The target was the McjB C-terminal domain-containing protein from Bacteroidota, annotated as a microcin J25-processing protein.

Target sequence: MYSDHDLKNLNRSLRAYERLFFQTRLLTTLIETNLRFTSLKTTEKLLSFFSKIVPPPDYNTTVVILDKYATIFNQMNQLTFLKGRCLSQSLVMRFLLSRKGISSELKIGVSQSKGRFDAHAWLEKEGVLLNDHPSVIANYFVLPEGKLNSVLKFK

Starting minibinder sequence: LKKLIKKLIKFFDEFFEKYGDEKEFKLFKKAYKEFKEYFEEFEKHSGDDDDDEDEEDLALAFLFFVAGVLQMMKKNPDFKKKFLPFLKKFLQ

Modelled complex:
Amino acid sequence: MYSDHDLKNLNRSLRAYERLFFQTRLLTTLIETNLRFTSLKTTEKLLSFFSKIVPPPDYNTTVVILDKYATIFNQMNQLTFLKGRCLSQSLVMRFLLSRKGISSELKIGVSQSKGRFDAHAWLEKEGVLLNDHPSVIANYFVLPEGKLNSVLKFK
Amino acid sequence: LKKLIKKLIKFFDEFFEKYGDEKEFKLFKKAYKEFKEYFEEFEKHSGDDDDDEDEEDLALAFLFFVAGVLQMMKKNPDFKKKFLPFLKKFLQ
């Protein structure tokens, strides 16, 4: 039997999740737009301007936050026009995690398949994948950070 | 903050009425529509339980949108050429 208090708490939780999804989609679309009209360097400046320094949460809270954002970004990738926009998604995920005090590392990899270059972006934390699968990542050669702009010019 | 966002929406509705069908602005129009949806969701639940964190998130979205537009004006001359006349009209 659910009380009125329990139903109000569930409704509040569902609204909070929906709001986070809308925020995530909006920010990812804005970053994709900024990449289109400017550059990665300019877009990273935009993200840096809105960064804040937050002390890291404890381990259990970190795991909960990572799982929540992984779920939201997976849903956004499957349900919106942003499907396959891996750089924009990874940039926004890193930004949002950072505002929760959780650091992560952006990785960019390239592969050549059927005579084409293909590029992919994802996040890691201490060597663990945050928003991708090992079987996908294995197909890419990870680029040093100093070559990120060169790769994006070819995309 | 809500007043400024309503002025921004009025302004961009007019801009996209004129330029909303141009292929180069299709993605920007999507970002604007999503901003409107986010603000409408905020207003729909305004006065509920926890306004302080929601207002911080709204302010972030608004300022991020505005800063992104300013970067596009600075870095994209064609965007600036079409956008600037509307900005001048808004400031009068």

All structures and binding outcomes described here were predicted from models of the complex, and none was measured.

## Variant 1: Asp48Pro

Asp48, in the binder's second helix, formed a salt bridge with target Arg15. The net result of swapping it for proline was much poorer predicted binding. Pro48 found no stable partner, and binder Glu34 lost its hydrogen bond to target Thr29. New backbone hydrogen bonds to target Arg19 did not compensate. Proline probably both removed a useful charge and disturbed the helix.

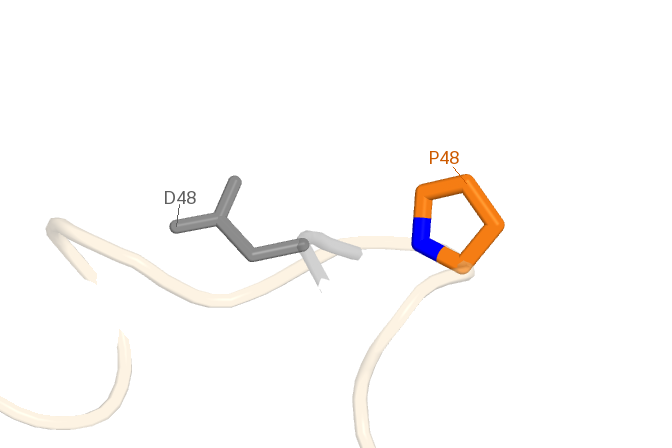
Asp48Pro, with the old binder overlaid on the new pose, the old side chain gray and the new one orange; no target residue, otherwise blue, is near enough to appear. Only one of the repeated predictions is pictured each time, with dashes for its possible hydrogen bonds; the discussion ignores those that don't recur across predictions.

## Variant 2: Gln71Lys

Gln71, in the binder's third helix, lay against target Thr42 and Leu46 and hydrogen-bonded to the Thr42 backbone. Carrying Gln71Lys, the binder was predicted to interact far more weakly than the parent sequence. No reliable binding arrangement emerged. A neutral amide may have suited this partly nonpolar site better than a positive charge.

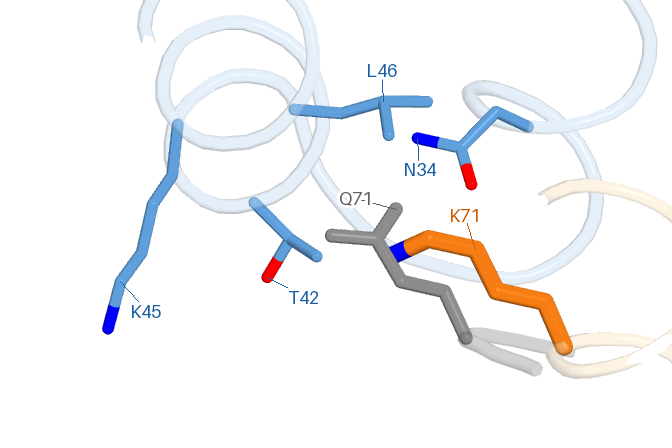
Gln71Lys beside target Asn34, Thr42, Lys45 and Leu46.

## Variant 3: Leu27Arg

Binder Leu27, in the second helix, rested on target Glu32, Thr33, Arg36 and Phe81. When Leu27Arg was modeled, the complex was strongly destabilized. The arginine still reached Thr33 and Arg36 but lost Glu32 and Phe81. Repulsion from Arg36, together with the lost hydrophobic packing, was the likely cause.

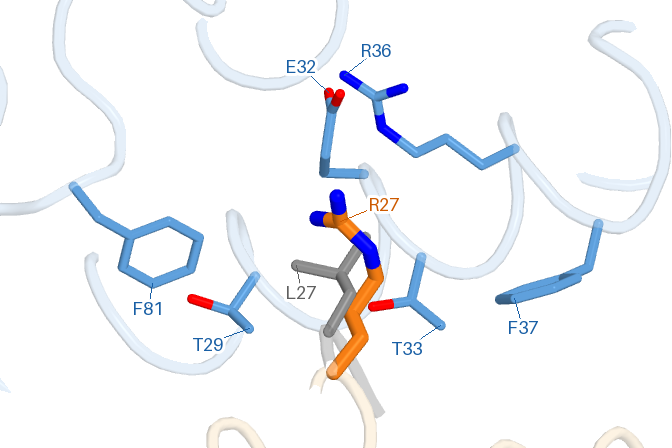
Leu27Arg among target Glu32, Thr33, Arg36 and Phe81.

## Variant 4: Met72Leu

Met72, in the binder's third helix, leaned on target Phe37. The Met72Leu swap was classed as lowering predicted affinity. Leucine touched the same ring, so the contacts alone did not explain the decline. The flexible, unbranched methionine may simply have fitted the aromatic surface better.

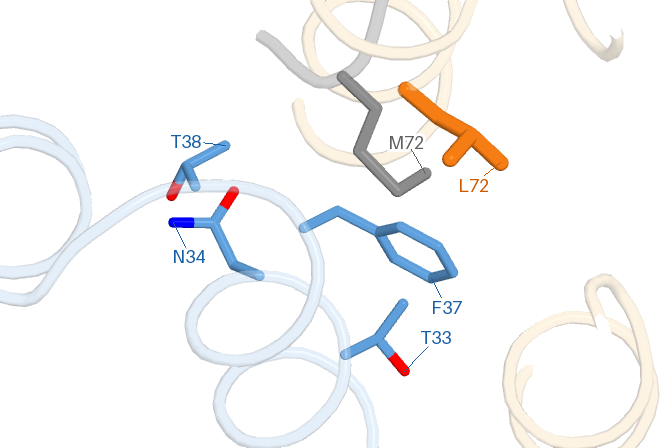
Met72Leu near target Thr33, Asn34, Phe37 and Thr38.

## Variant 5: Phe35Thr

Binder Phe35 extended from the second helix onto target Leu26. The overall effect of Phe35Thr was much poorer predicted binding. The binder could no longer be placed with confidence. Threonine is small, polar and less favorable in helices, so it plausibly left Leu26 uncovered and weakened the binder's own structure.

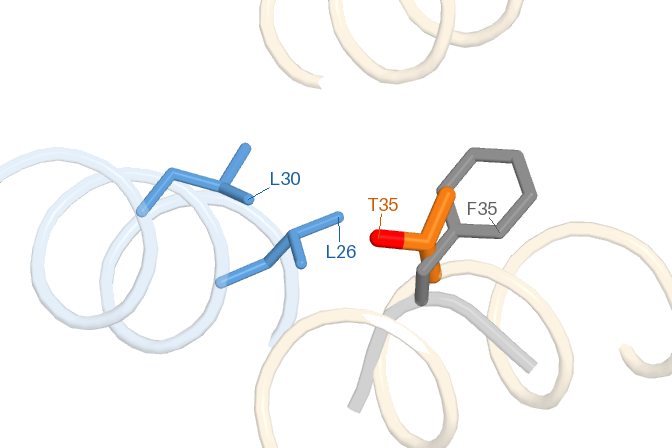
Phe35Thr with target Leu26 and Leu30.

## Variant 6: Tyr38Phe and Asp54Glu

Binder Tyr38, in the second helix, contacted target Phe22, Gln23 and Leu26, while Asp54, in the third, formed a salt bridge with target Arg19. With Tyr38Phe and Asp54Glu, the modeled interaction was far weaker than that of the parent sequence. Phe38 exchanged Leu26 for Arg19. Glu54 still touched Arg19, but the salt bridge passed to binder Asp57, and binder Phe64 lost target Leu46. These conservative swaps seemed to have shifted the fit, although their effects could not be separated.

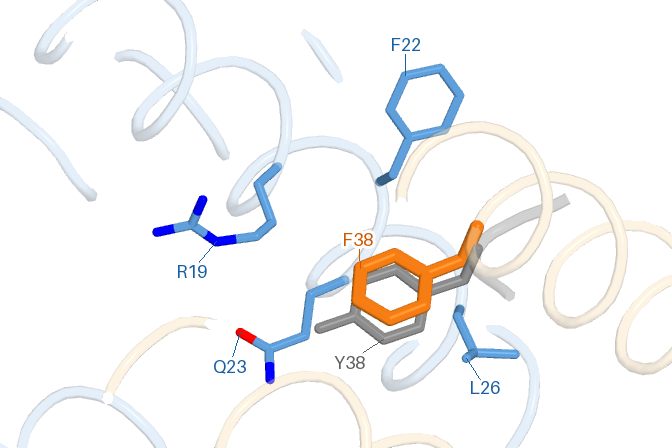
Tyr38Phe beside target Arg19, Phe22, Gln23 and Leu26.

## Variant 7: Glu37Pro and Met72Gln

Binder Glu37 formed a salt bridge with target Arg25, and binder Met72 rested on target Phe37. Modeling Glu37Pro with Met72Gln greatly destabilized the complex. Its geometry remained uncertain. Proline removed an acid and could have kinked the second helix, while glutamine offered a polar group to an aromatic ring; either might have been responsible.

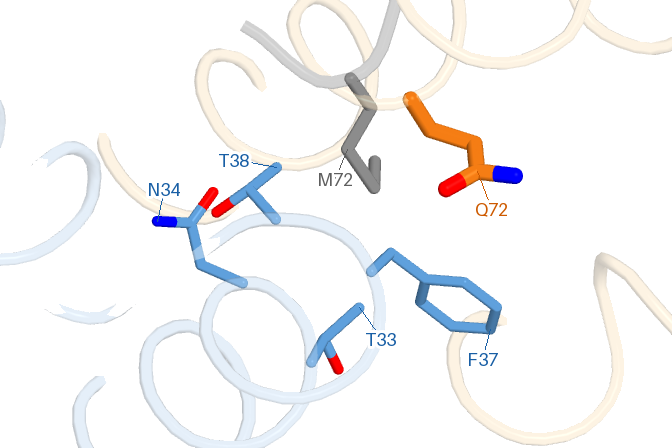
Met72Gln near target Thr33, Asn34, Phe37 and Thr38.

## Variant 8: Tyr38Asn and Leu60Asp

Binder Tyr38 covered target Phe22, Gln23 and Leu26, and Leu60, in the binder's third helix, lay against target Phe50 and Arg99. Together, Tyr38Asn and Leu60Asp were rated as sharply reducing predicted affinity. No dependable bound structure was obtained. Both swaps put short polar groups against hydrophobic surfaces, a likely penalty that could not be assigned to either alone.

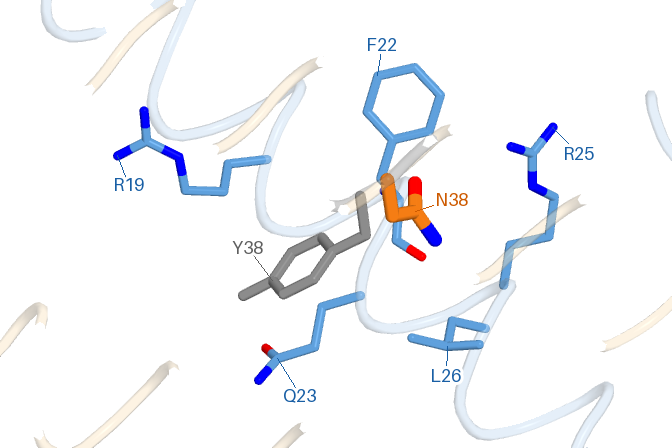
Tyr38Asn, overlaid on the earlier design's pose, with target Arg19, Phe22, Gln23 and Leu26.

## Variant 9: Ala67Leu

Ala67, in the binder's third helix, sat against target Phe50. On balance, Ala67Leu gave much poorer predicted binding. Leucine kept that contact, and binder Glu37 gained target Phe22. However, binder Leu27 lost target Glu32 and Phe81, and binder Glu34 lost its hydrogen bond to target Thr29. These distant changes suggested that the added bulk had levered the binder out of position.

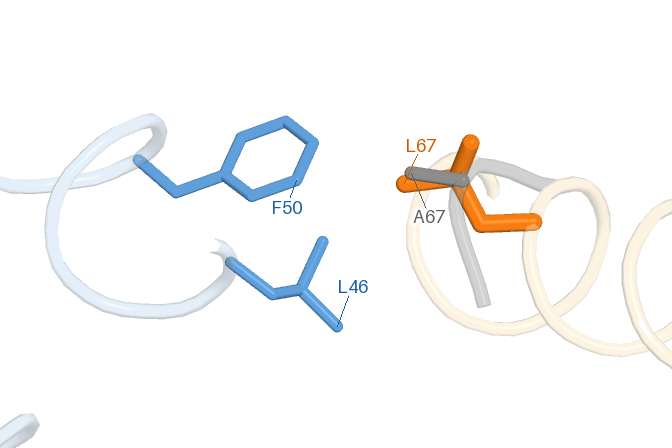
Ala67Leu against target Leu46 and Phe50.

## Variant 10: Asp50Gly and Phe64Met

Binder Asp50, in the loop between the second and third helices, had no persistent partner on the target. Binder Phe64, in the third helix, occupied a hydrophobic patch formed by target Leu27, Leu30, Ile31, Leu46, Leu47, Phe50 and Phe95. Carrying Asp50Gly and Phe64Met, the binder formed a stronger predicted interaction, and this variant became the parent sequence.

Gly50 also stayed clear of the target. Met64 retained only target Leu27, Phe50 and Phe95, and binder Tyr38 lost target Leu26, so more extensive contact was not the explanation. Methionine may have settled into the patch with less strain, or glycine may have relaxed a very acidic loop. Neither swap was examined alone.

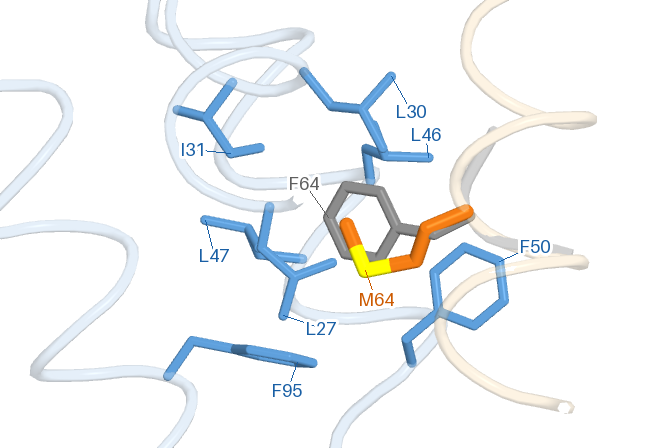
Phe64Met among target Leu27, Leu30, Ile31, Leu46, Leu47, Phe50 and Phe95.

## Variant 11: Lys44Glu and Leu60Gly

In the new parent sequence, Lys44 of the second helix had no lasting target contact, while Leu60 touched target Phe50, Phe95 and Arg99. When Lys44Glu and Leu60Gly were modeled, the complex was severely destabilized. Neither new residue engaged the target. Despite some new packing elsewhere, the salt bridges from binder Glu53 to target Lys100 and from binder Glu56 to target Lys52 disappeared. Glycine probably left a gap and loosened the helix, although Lys44Glu may have contributed.

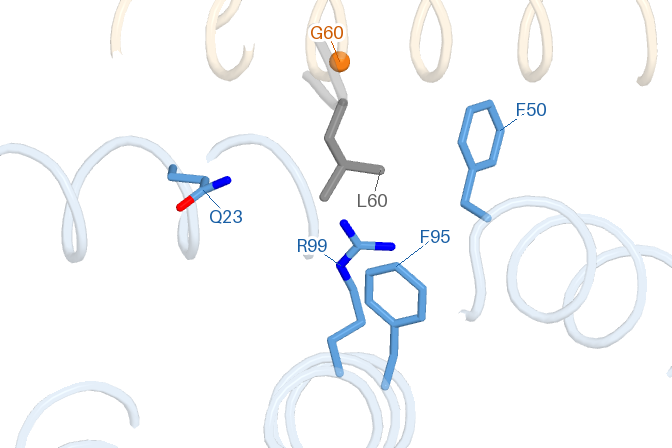
Leu60Gly with target Gln23, Phe50, Phe95 and Arg99.

## Variant 12: Lys75Arg

Lys75, at the end of the binder's third helix, touched target Thr38. Lys75Arg was classed as roughly neutral for predicted affinity, and the parent sequence was retained. Arginine made the same contact, consistent with a site that accepted either long, positively charged side chain.

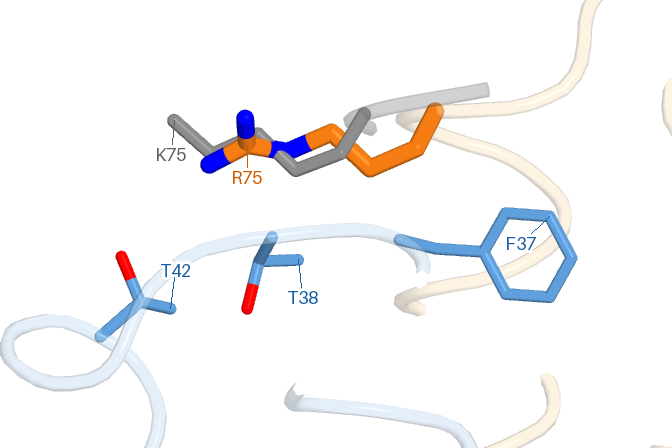
Lys75Arg beside target Phe37, Thr38 and Thr42.

## Variant 13: Glu34Lys

Binder Glu34, in the second helix, lay against target Arg25, Leu26 and Thr29, forming a salt bridge with Arg25 and a hydrogen bond with Thr29. The upshot of Glu34Lys was much poorer predicted binding. The model yielded no trustworthy placement of the binder. Reversing the charge presumably turned attraction to Arg25 into repulsion and removed the hydrogen-bond acceptor for Thr29.

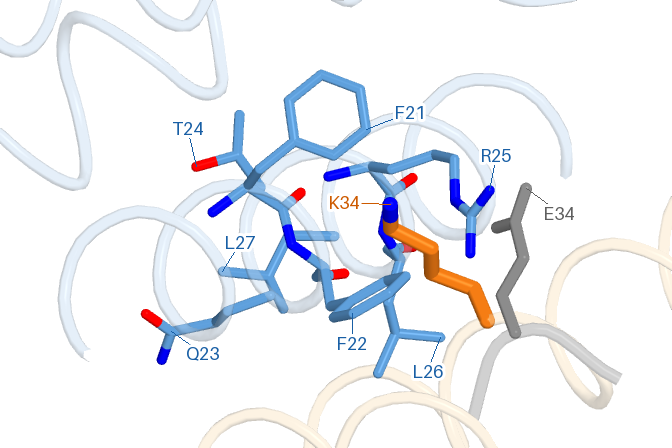
Glu34Lys, overlaid on the earlier design's pose, near target Phe22, Arg25 and Leu26.

## Variant 14: Lys75Leu

Binder Lys75, which rested on target Thr38, was next swapped for leucine. With this swap, the predicted interaction was weaker than that of the parent sequence. Leu75 still touched Thr38, but contacts shifted elsewhere. The binder gained packing against target Leu26 and Arg19, while losing packing against Phe81 and Gln23 and the hydrogen bond to Thr29. Since arginine had been tolerated, length or positive charge probably mattered here.

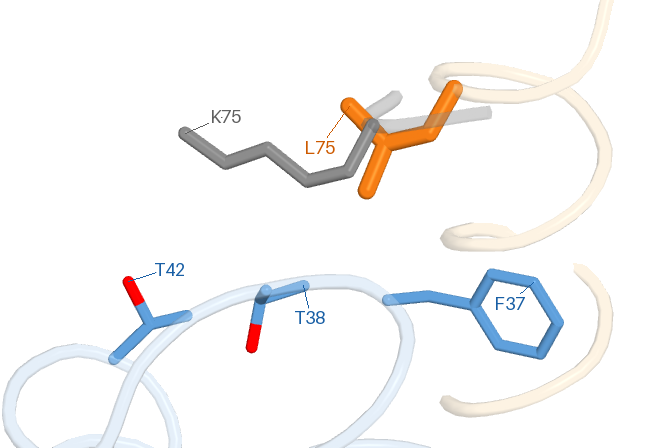
Lys75Leu beside target Phe37, Thr38 and Thr42.

## Variant 15: Glu34Arg

Binder Glu34, the partner of target Arg25, Leu26 and Thr29, was swapped for arginine. In the model, this strongly destabilized the complex. As with lysine, no convincing bound arrangement was found. The matching results suggested that a positive charge facing Arg25 was the problem, whichever side chain carried it.

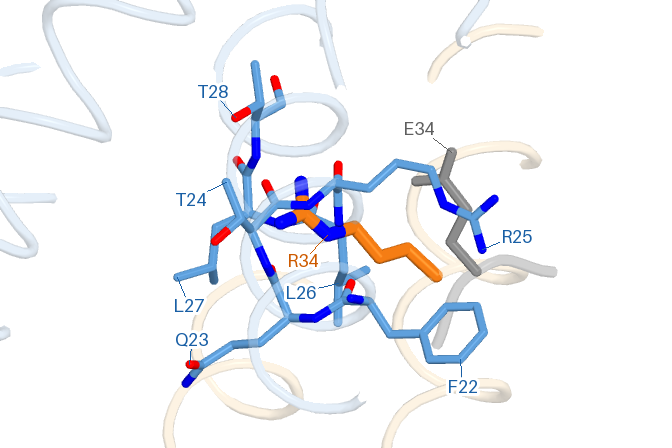
Glu34Arg, overlaid on the earlier design's pose, near target Phe22, Arg25 and Leu26.

## Variant 16: Asp57Glu

Asp57, early in the binder's third helix, lay against target Gln23. Asp57Glu was rated as having little effect on predicted affinity and was not carried forward. Glu57 remained associated with Gln23, now through a hydrogen bond involving the backbone. The site apparently accommodated an acid of either length.

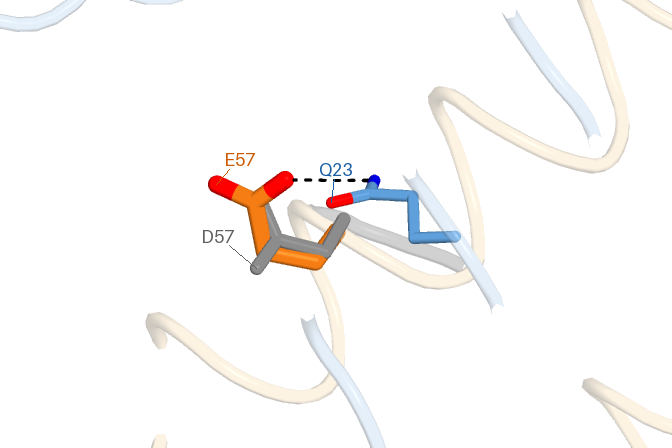
Asp57Glu next to target Gln23.

## Variant 17: Leu60Val

Binder Leu60 contacted target Phe50, Phe95 and Arg99. In sum, Leu60Val left predicted binding about the same, and leucine was kept. Valine reached only Phe50. Elsewhere, binder Tyr38 regained target Leu26, while binder Ala31 and Ala67 lost target Leu30 and Phe50, respectively. Set against the paired swaps involving aspartate and glycine, this suggested that a modest hydrophobic side chain on Phe50 was sufficient.

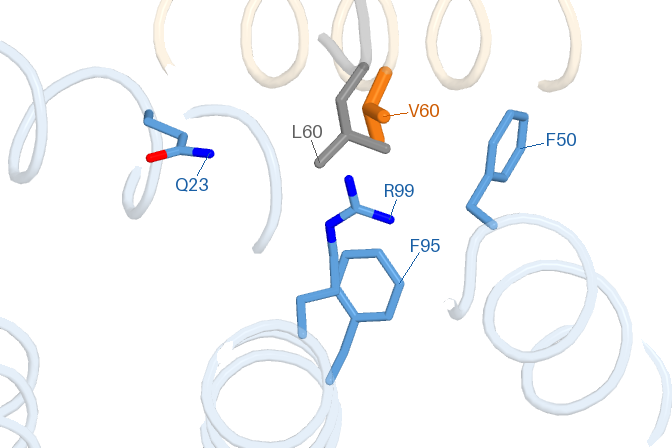
Leu60Val with target Gln23, Phe50, Phe95 and Arg99.

## Variant 18: Gly68Val

Gly68, in the binder's third helix, made no sustained contact with the target. Carrying Gly68Val, the binder was predicted to interact more strongly than the parent sequence, and the swap was kept. Valine packed against target Leu30 and Thr33. Binder Tyr38, Met64 and Asn76 also gained contact with target Leu26, Leu30 and Phe37, respectively. The new side chain probably filled a vacant space, and replacing glycine may also have steadied the helix.

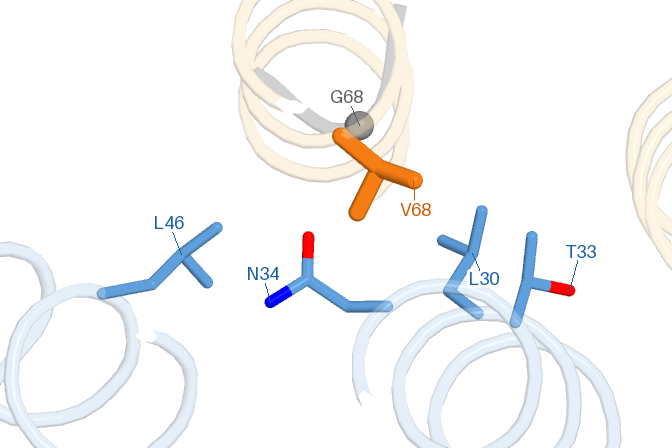
Gly68Val among target Leu30, Thr33, Asn34 and Leu46.

## The resulting design and the target's preferences

The best design combined Asp50Gly, Phe64Met and Gly68Val. It was predicted to bind better than the starting minibinder, and its interface was modeled with confidence.

Final sequence: LKKLIKKLIKFFDEFFEKYGDEKEFKLFKKAYKEFKEYFEEFEKHSGDDGDDEDEEDLALAFLMFVAVVLQMMKKNPDFKKKFLPFLKKFLQ

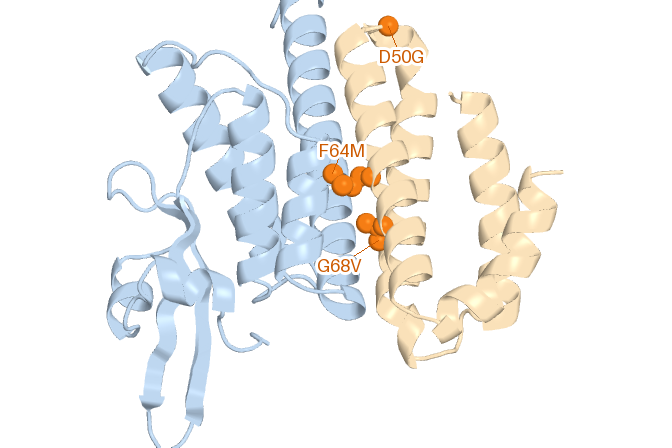
The final complex, with the target pale blue, the binder pale orange and the side chains that differ from the start shown as orange spheres.

The predictions favored a closely fitted hydrophobic center over target Leu26, Leu27, Leu30, Leu46, Phe50 and Phe95. On the binder's third helix, this meant leucine or valine at 60, a small residue at 67, valine at 68 and methionine at 72, against target Phe37. Methionine at 64 was favored in combination with loop Gly50. On the second helix, the models preferred Leu27 against target Phe81 and Phe35 against target Leu26; Tyr38 also appeared worth keeping, although it was changed only in paired swaps.

Around this center, the predictions favored acids facing the target's basic residues, most clearly binder Glu34 at Arg25 and Asp48 at Arg15. Binder Glu37, Glu53, Asp54 and Glu56 supplied further salt bridges whose individual value was not established. Binder position 57 accepted either acid, 71 preferred glutamine to lysine, and 75 suited lysine or arginine. The models argued against positive charge at binder positions 27, 34 and 71, added bulk at 67, proline in the second helix, and small polar residues or gaps over the target's hydrophobic surface.